Editing a minibinder against the response regulator DivK

The target was DivK, a polar-differentiation response regulator from Betaproteobacteria, and the starting design was a helical minibinder of 63 residues.

Target sequence: MGRRLLLVEDDERSRRLLVDVLGYYGFEVVSVGSGEEAIEVARRSLPDAALLDIQLPGISGFEVLAALRSMQGTDRLPILAVTASVMHEERARILEAGFDAYVPKPVNIRELTELLQRLLPESGPHDRG

Starting design: MSREEFDEAFAYFLAFVYGDPEARRRFWEIIRANGFSSAREFLRRLPPDLRAILERYLEEARQ

The predicted pose of the binder on its target:
């Protein structure tokens, strides 16, 4: 039952802060500053979920998504898009591209952690209550 | 302060320590409307370990 997150965020301060906050909530975060690094890290060891900023310098979050989905064993890998956009067209584009969800900026930590908990198994099977 | 208002204030707090001035304005609007007089007072609503993390980032933002 893994809680390893791949976080792709080009801003170093944002990256450090999110790593620490998500770590407080029990996630093990591997963070990188570029889409190219994200692909390299994932090839070596798949995360349990990925959180991709859509707007990255160099290759975009959409290009990272495509690369991750091309790897073996990623069909069910939860991949979430982080976006500043609230426009309906951009949300539809995100889901159509194959992201499992989007996370609007500014990031609501409660909503993000609850979403991750739903997408990631945390403990054994639900037993009789 | 409602749970939704708290979550919104928290999200804007995180964005303003990255240096987003619009997020700073939105954060202050929410917390002042709810009777807080400082960011540190708002952070006291967080669990101690999380508060300590965020206070460190708040101090770094002043540099």
């Amino acid at each position: 039952m893994g809680r390893r997150l791949l976080l792709v965020e080009d801003d170093e301060r944002s990256r450090r802060l999110l790593v620490d906050v998500l770590g407080y909530y029990g996630f093990e975060v591997v963070s990188v500053g570029s889409g190219e690094e994200a692909i390299e890290v994932a090839r070596r060891s798949l995360p349990d979920a990925a959180l991709l900023d859509i707007q990255l310098p160099g290759i975009s979050g959409f290009e990272v998504l495509a690369a991750l989905r091309s790897m073996q064993g990623t069909d069910r890998l939860p991949i979430l898009a982080v976006t500043a956009s609230v426009m309906h067209e951009e949300r539809a584009r995100i889901l159509e591209a194959g992201f499992d969800a989007y996370v609007p900026k500014p990031v609501n930590i409660r909503e993000l952690t609850e979403l991750l908990q739903r997408l990631l198994p945390e403990s054994g099977p639900h037993d009789r209550g | 302060m409602s749970r939704e208002e708290f979550d919104e204030a928290f999200a804007y707090f995180l964005a303003f320590v990255y240096g987003d001035p619009e997020a700073r304005r939105r954060f202050w609007e929410i917390i002042r409307a709810n009777g807080f007089s400082s960011a540190r007072e708002f952070l006291r609503r967080l669990p101690p370990d999380l508060r300590a993390i965020l206070e460190r980032y708040l101090e770094e933002a002043r540099q």

All structures here were computed, and every effect on binding is a prediction drawn from them, not a measurement.

The binder sat on DivK mainly through its first and fourth helices. The first reached from the target's Pro106, Ile109 and Arg110 across to Arg13, Ser14 and Leu17. The fourth, with help from a loop, lay along the target helix carrying Arg16, Leu17, Asp20, Tyr24 and Tyr25. Each step edited the working design, meaning the best one so far.

Step 1. Ile53Val shortened a residue in the binder's fourth helix that only grazed the target's Asp20 and Tyr24. The predicted call was reduced binding, and the edit was dropped. Valine rested against Asp20 alone, and perhaps filled the space between the helices less well.

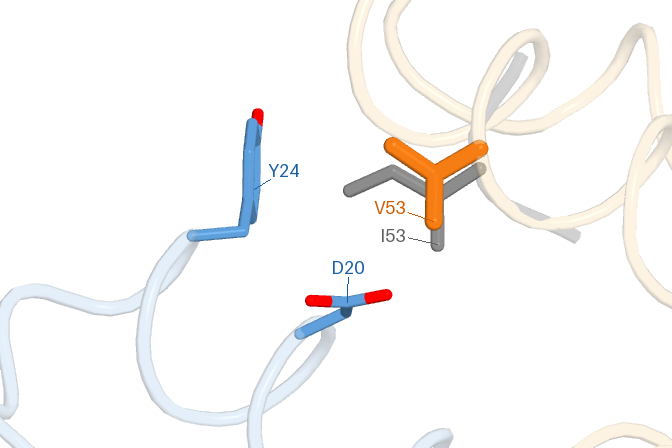
Ile53Val beside Asp20 and Tyr24, with the old side chain in gray, the new one in orange and target residues in blue. Only one of the repeated predictions is pictured each time, with dashes for its possible hydrogen bonds; the text counts only contacts that most of the models share.

Step 2. Ala11Leu enlarged a first-helix residue lying against the target's Pro106. With this edit, the binder was expected to bind far less avidly, so alanine stayed. No reliable placement of the binder emerged. Probably the helix sat too close to the target's loop to admit leucine.

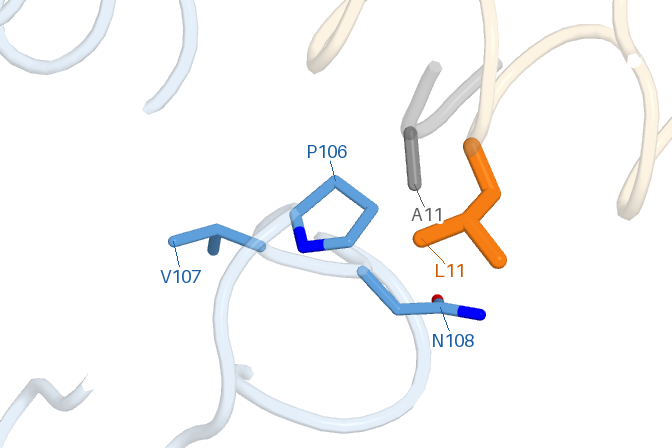
Ala11Leu with the target's Pro106, Val107 and Asn108.

Step 3. Phe10Leu replaced a first-helix ring that touched the target's Ile109, while Arg62Glu reversed a charge near the binder's end that had no stable target contact. For this variant, predicted binding strength grew, and it became the working design. Neither new residue held a consistent contact with DivK, so the contacts did not explain the gain, and neither edit could be credited alone.

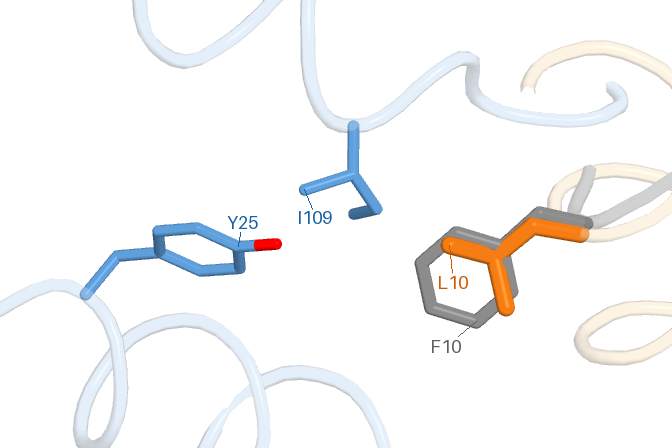
Phe10Leu with the target's Tyr25 and Ile109.

Step 4. Tyr12Arg put a positive charge in the first helix, where tyrosine leaned on the target's Pro106. The prediction was weaker binding, and the edit was set aside. Arginine still touched Pro106, and the binder's Ile53 settled against Asp20, leaving no obvious cause for the decline.

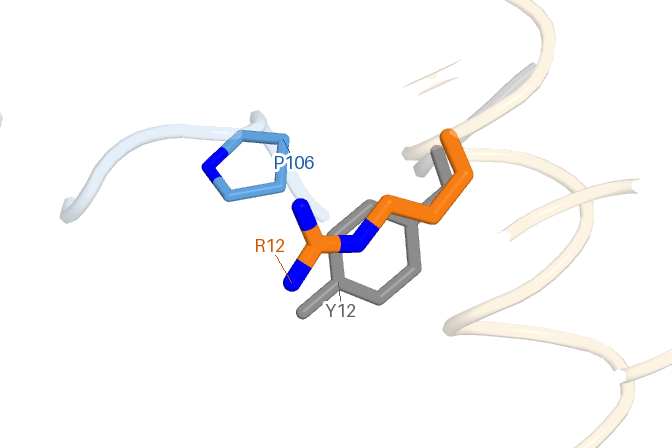
Tyr12Arg beside the target's Pro106.

Step 5. Glu60Asp shortened a fourth-helix acid that, in the working design, formed salt bridges with the target's Arg13 and Arg16. The binder was now expected to hold less tightly, so glutamate remained. Aspartate kept no lasting target contact. It had the same charge but, being one carbon shorter, apparently lacked the reach.

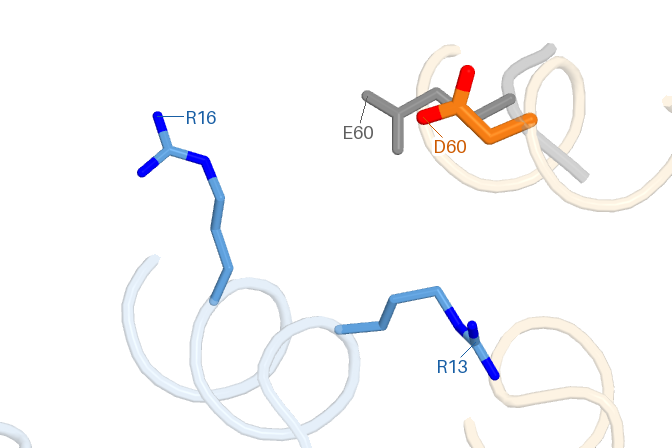
Glu60Asp with the target's Arg13 and Arg16.

Step 6. Leu14Met changed a first-helix residue nestled against the target's Leu17 and Ile109. Computed binding strength rose, and the edit was carried forward. Methionine kept Leu17 but gave up Ile109, while the binder's Ile53 gained contact with Asp20. A flexible, unbranched side chain may have fitted this hydrophobic patch more comfortably.

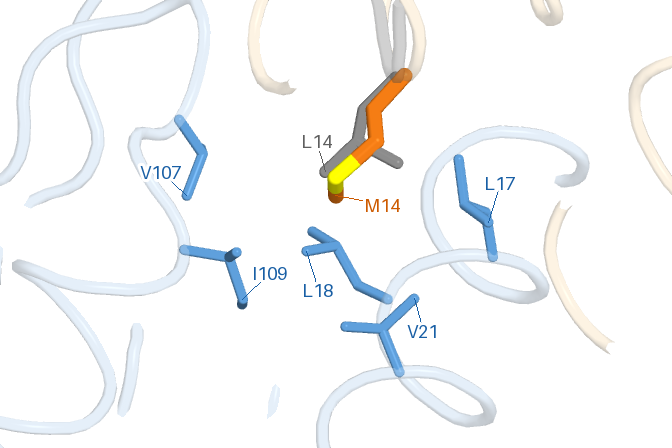
Leu14Met among the target's Leu17, Leu18, Val21, Val107 and Ile109.

Step 7. Asp49Phe and Tyr57Leu came together in the fourth helix. Asp49 had touched the target's Tyr24, while Tyr57 had lain across Arg16, Leu17 and Asp20, hydrogen bonding to Asp20 and to the backbone of Arg16 and Leu17. The predicted call was sharply reduced binding, and both edits were discarded. The complex could not be modelled with confidence. Leucine cannot supply tyrosine's hydrogen bonds, a plausible cause, though the bulky phenylalanine may also have contributed.

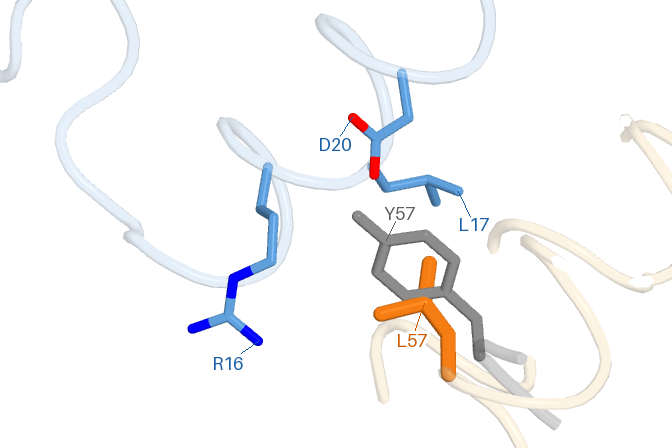
Tyr57Leu with the target's Arg16, Leu17 and Asp20.

Step 8. Asp49Pro revisited the binder residue resting on the target's Tyr24. With proline there, the binder was expected to bind much as before, and the working design stood. Proline also touched Tyr24, suggesting that this contact did not need a negative charge. Its place early in the helix, where proline is often tolerated, may have helped.

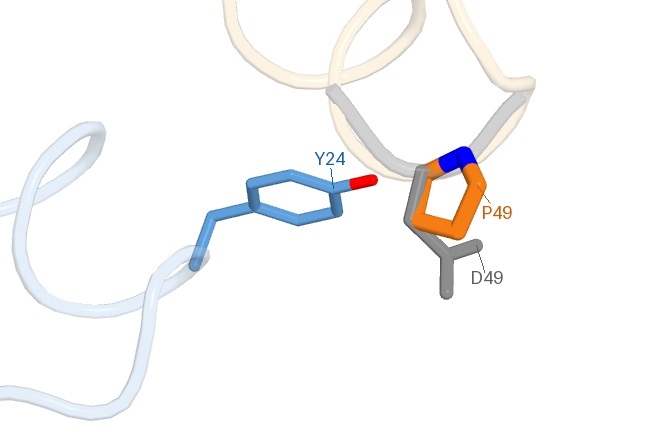
Asp49Pro beside the target's Tyr24.

Step 9. Tyr12Arg came up again, now alongside Met14, with tyrosine still against the target's Pro106. Predicted binding strength held roughly level, and the edit was not adopted. Arginine again touched Pro106. The contrast with step 4 suggested that its cost depended on the surrounding design, though the contacts did not show how.

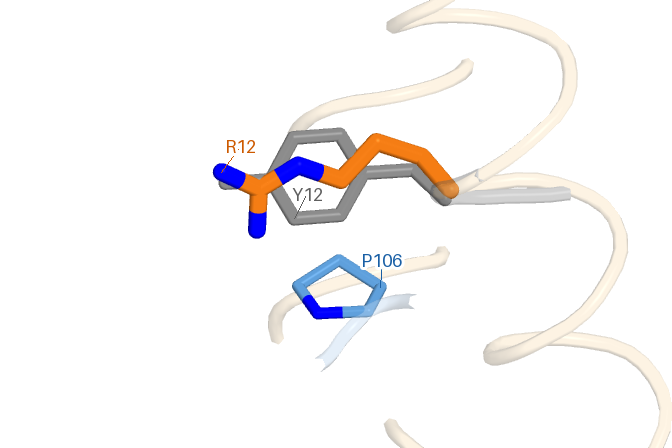
Tyr12Arg with the target's Pro106, in the design carrying Met14.

Step 10. Tyr57Gln, on its own, replaced the binder's tyrosine that covered and hydrogen bonded to the target's Arg16, Leu17 and Asp20. The predicted call was a large loss of binding, so tyrosine stayed. Glutamine touched only Leu17 and made none of the hydrogen bonds. Polarity alone seemed insufficient without the ring's breadth and the hydroxyl's reach.

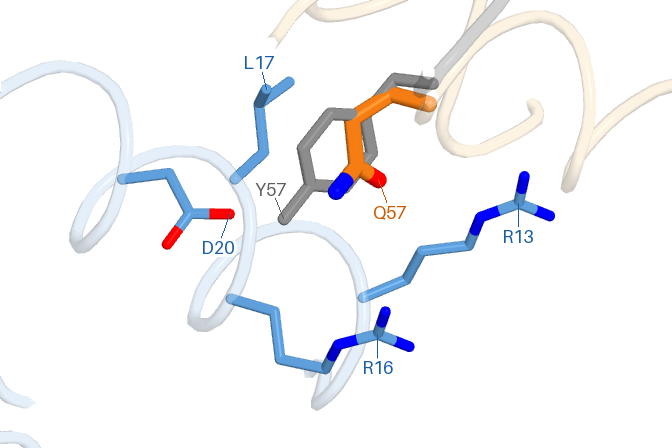
Tyr57Gln with the target's Arg13, Arg16, Leu17 and Asp20.

Step 11. Asp7Tyr removed a first-helix acid that lay against the target's Arg110 and formed a salt bridge with it. The binder was expected to bind about as avidly as before, and the edit was not kept. Tyrosine rested on Ile109 and Arg110, and the binder's Ala11 picked up Asn108. The added packing may have offset the lost salt bridge.

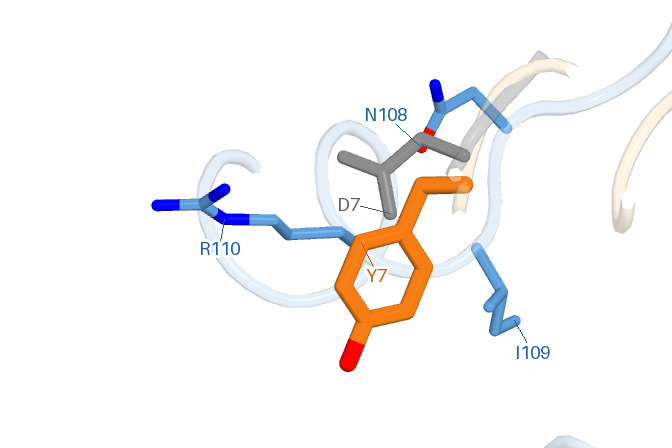
Asp7Tyr with the target's Asn108, Ile109 and Arg110.

Step 12. Tyr12Trp enlarged the binder's ring beside the target's Pro106. Modelled binding strength stayed about the same, so the working design was unchanged. Tryptophan touched Pro106 and found no new partner, which may be why the extra surface brought no benefit.

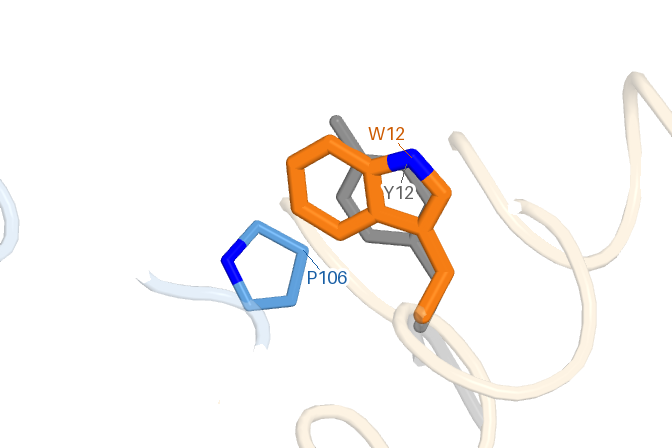
Tyr12Trp beside the target's Pro106.

Step 13. Asp7Val removed the binder's acid paired with the target's Arg110, and Tyr57Phe removed the hydroxyl from the ring hydrogen bonded at Arg16, Leu17 and Asp20. The prediction was far weaker binding, and neither edit was retained. Valine touched Arg110 without a salt bridge, and phenylalanine kept the packing without the hydrogen bonds. Elsewhere on the binder, Met14 gained Ile109 and Arg3 slipped off Arg110. Given steps 10 and 11, the missing hydroxyl was the likelier cause, but this pair could not isolate it.

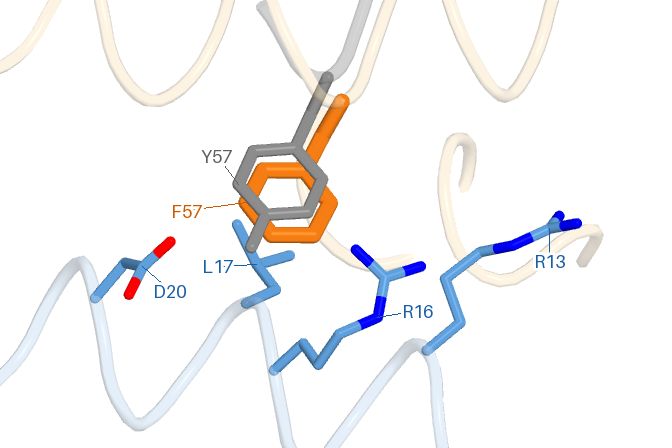
Tyr57Phe with the target's Arg13, Arg16, Leu17 and Asp20.

Step 14. Arg3His changed a first-helix residue that touched the target's Arg110, placing like charges close together. With histidine, the binder was expected to hold on much as before, so arginine remained. Histidine made no consistent target contact. Relief from repulsion and loss of packing may have cancelled, or both may have mattered little.

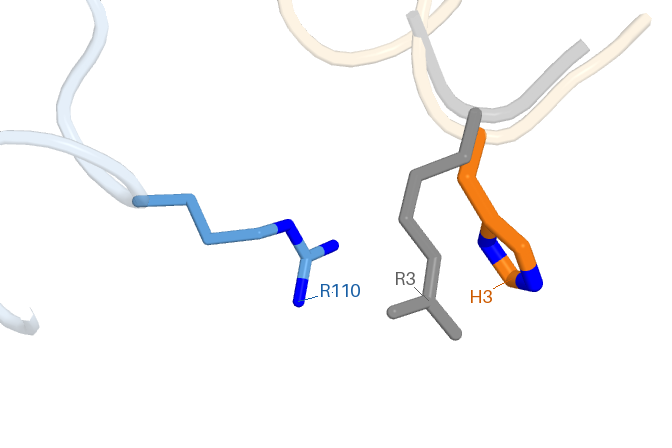
Arg3His near the target's Arg110.

Step 15. Gly19Pro altered the loop after the binder's first helix, where glycine had no stable target contact. Predicted binding strength shrank, and the edit was dropped. Proline made no lasting contact either, so the explanation may lie in the backbone, since glycine permits turns that proline cannot adopt.

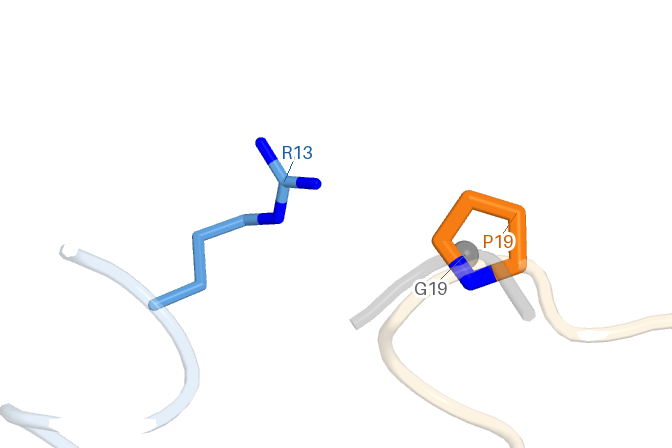
Gly19Pro near the target's Arg13.

Step 16. Tyr18Val shrank the residue at the end of the binder's first helix, which lay against the target's Arg13, Ser14 and Leu17. The predicted call was enhanced binding, and this became the working design. Valine kept the same partners, so the contacts alone did not explain the gain. Its compact shape may have let the helix settle more snugly.

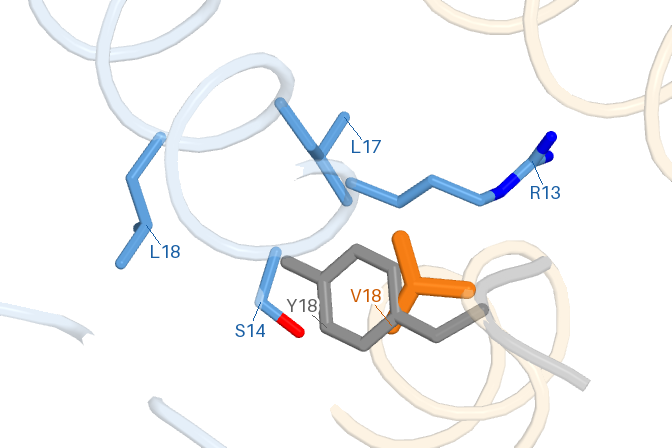
Tyr18Val with the target's Arg13, Ser14, Leu17 and Leu18.

The best design overall carried Phe10Leu, Leu14Met, Tyr18Val and Arg62Glu, and was predicted to bind far better than the starting design.

Final design: MSREEFDEALAYFMAFVVGDPEARRRFWEIIRANGFSSAREFLRRLPPDLRAILERYLEEAEQ

In its confidently modelled interface, the binder's Met14 and Leu50 also touched the target's Val21, and the backbone of the binder's Val17 hydrogen bonded to Arg13.

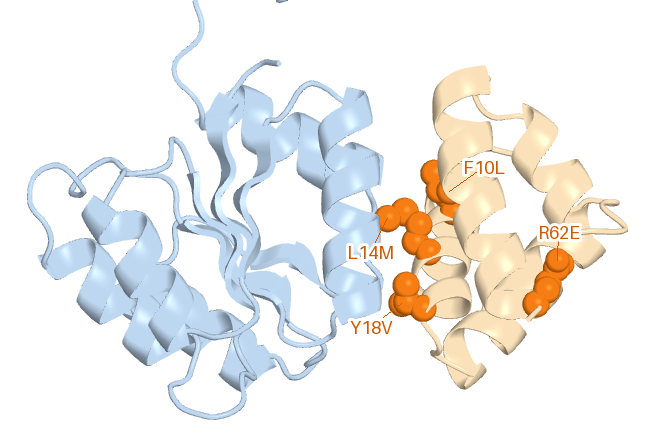
The final complex, with the target in pale blue, the binder in pale orange and side chains that differ from the start as orange spheres.

For this surface of DivK, the predictions favored well-fitted hydrophobic side chains around the target's Leu17 and Val21, with methionine at binder position 14, valine at 18 and isoleucine nearby at 53. They favored tyrosine at 57, offering both packing and hydrogen bonds at the target's Arg16, Leu17 and Asp20, and glutamate at 60 to reach Arg16. The binder's Pro47 and Leu50 at the target's Tyr24, and Arg56 paired with Asp20, also supported the modelled interface but were never varied.

Binder positions 3, 7 and 49 each accepted a substitute without predicted gain, and position 12 took tryptophan more readily than it consistently took arginine. The predictions argued against replacing Tyr57, shortening Ile53 or Glu60, putting proline at 19, or adding bulk at 11, where a small alanine suited the target's Pro106.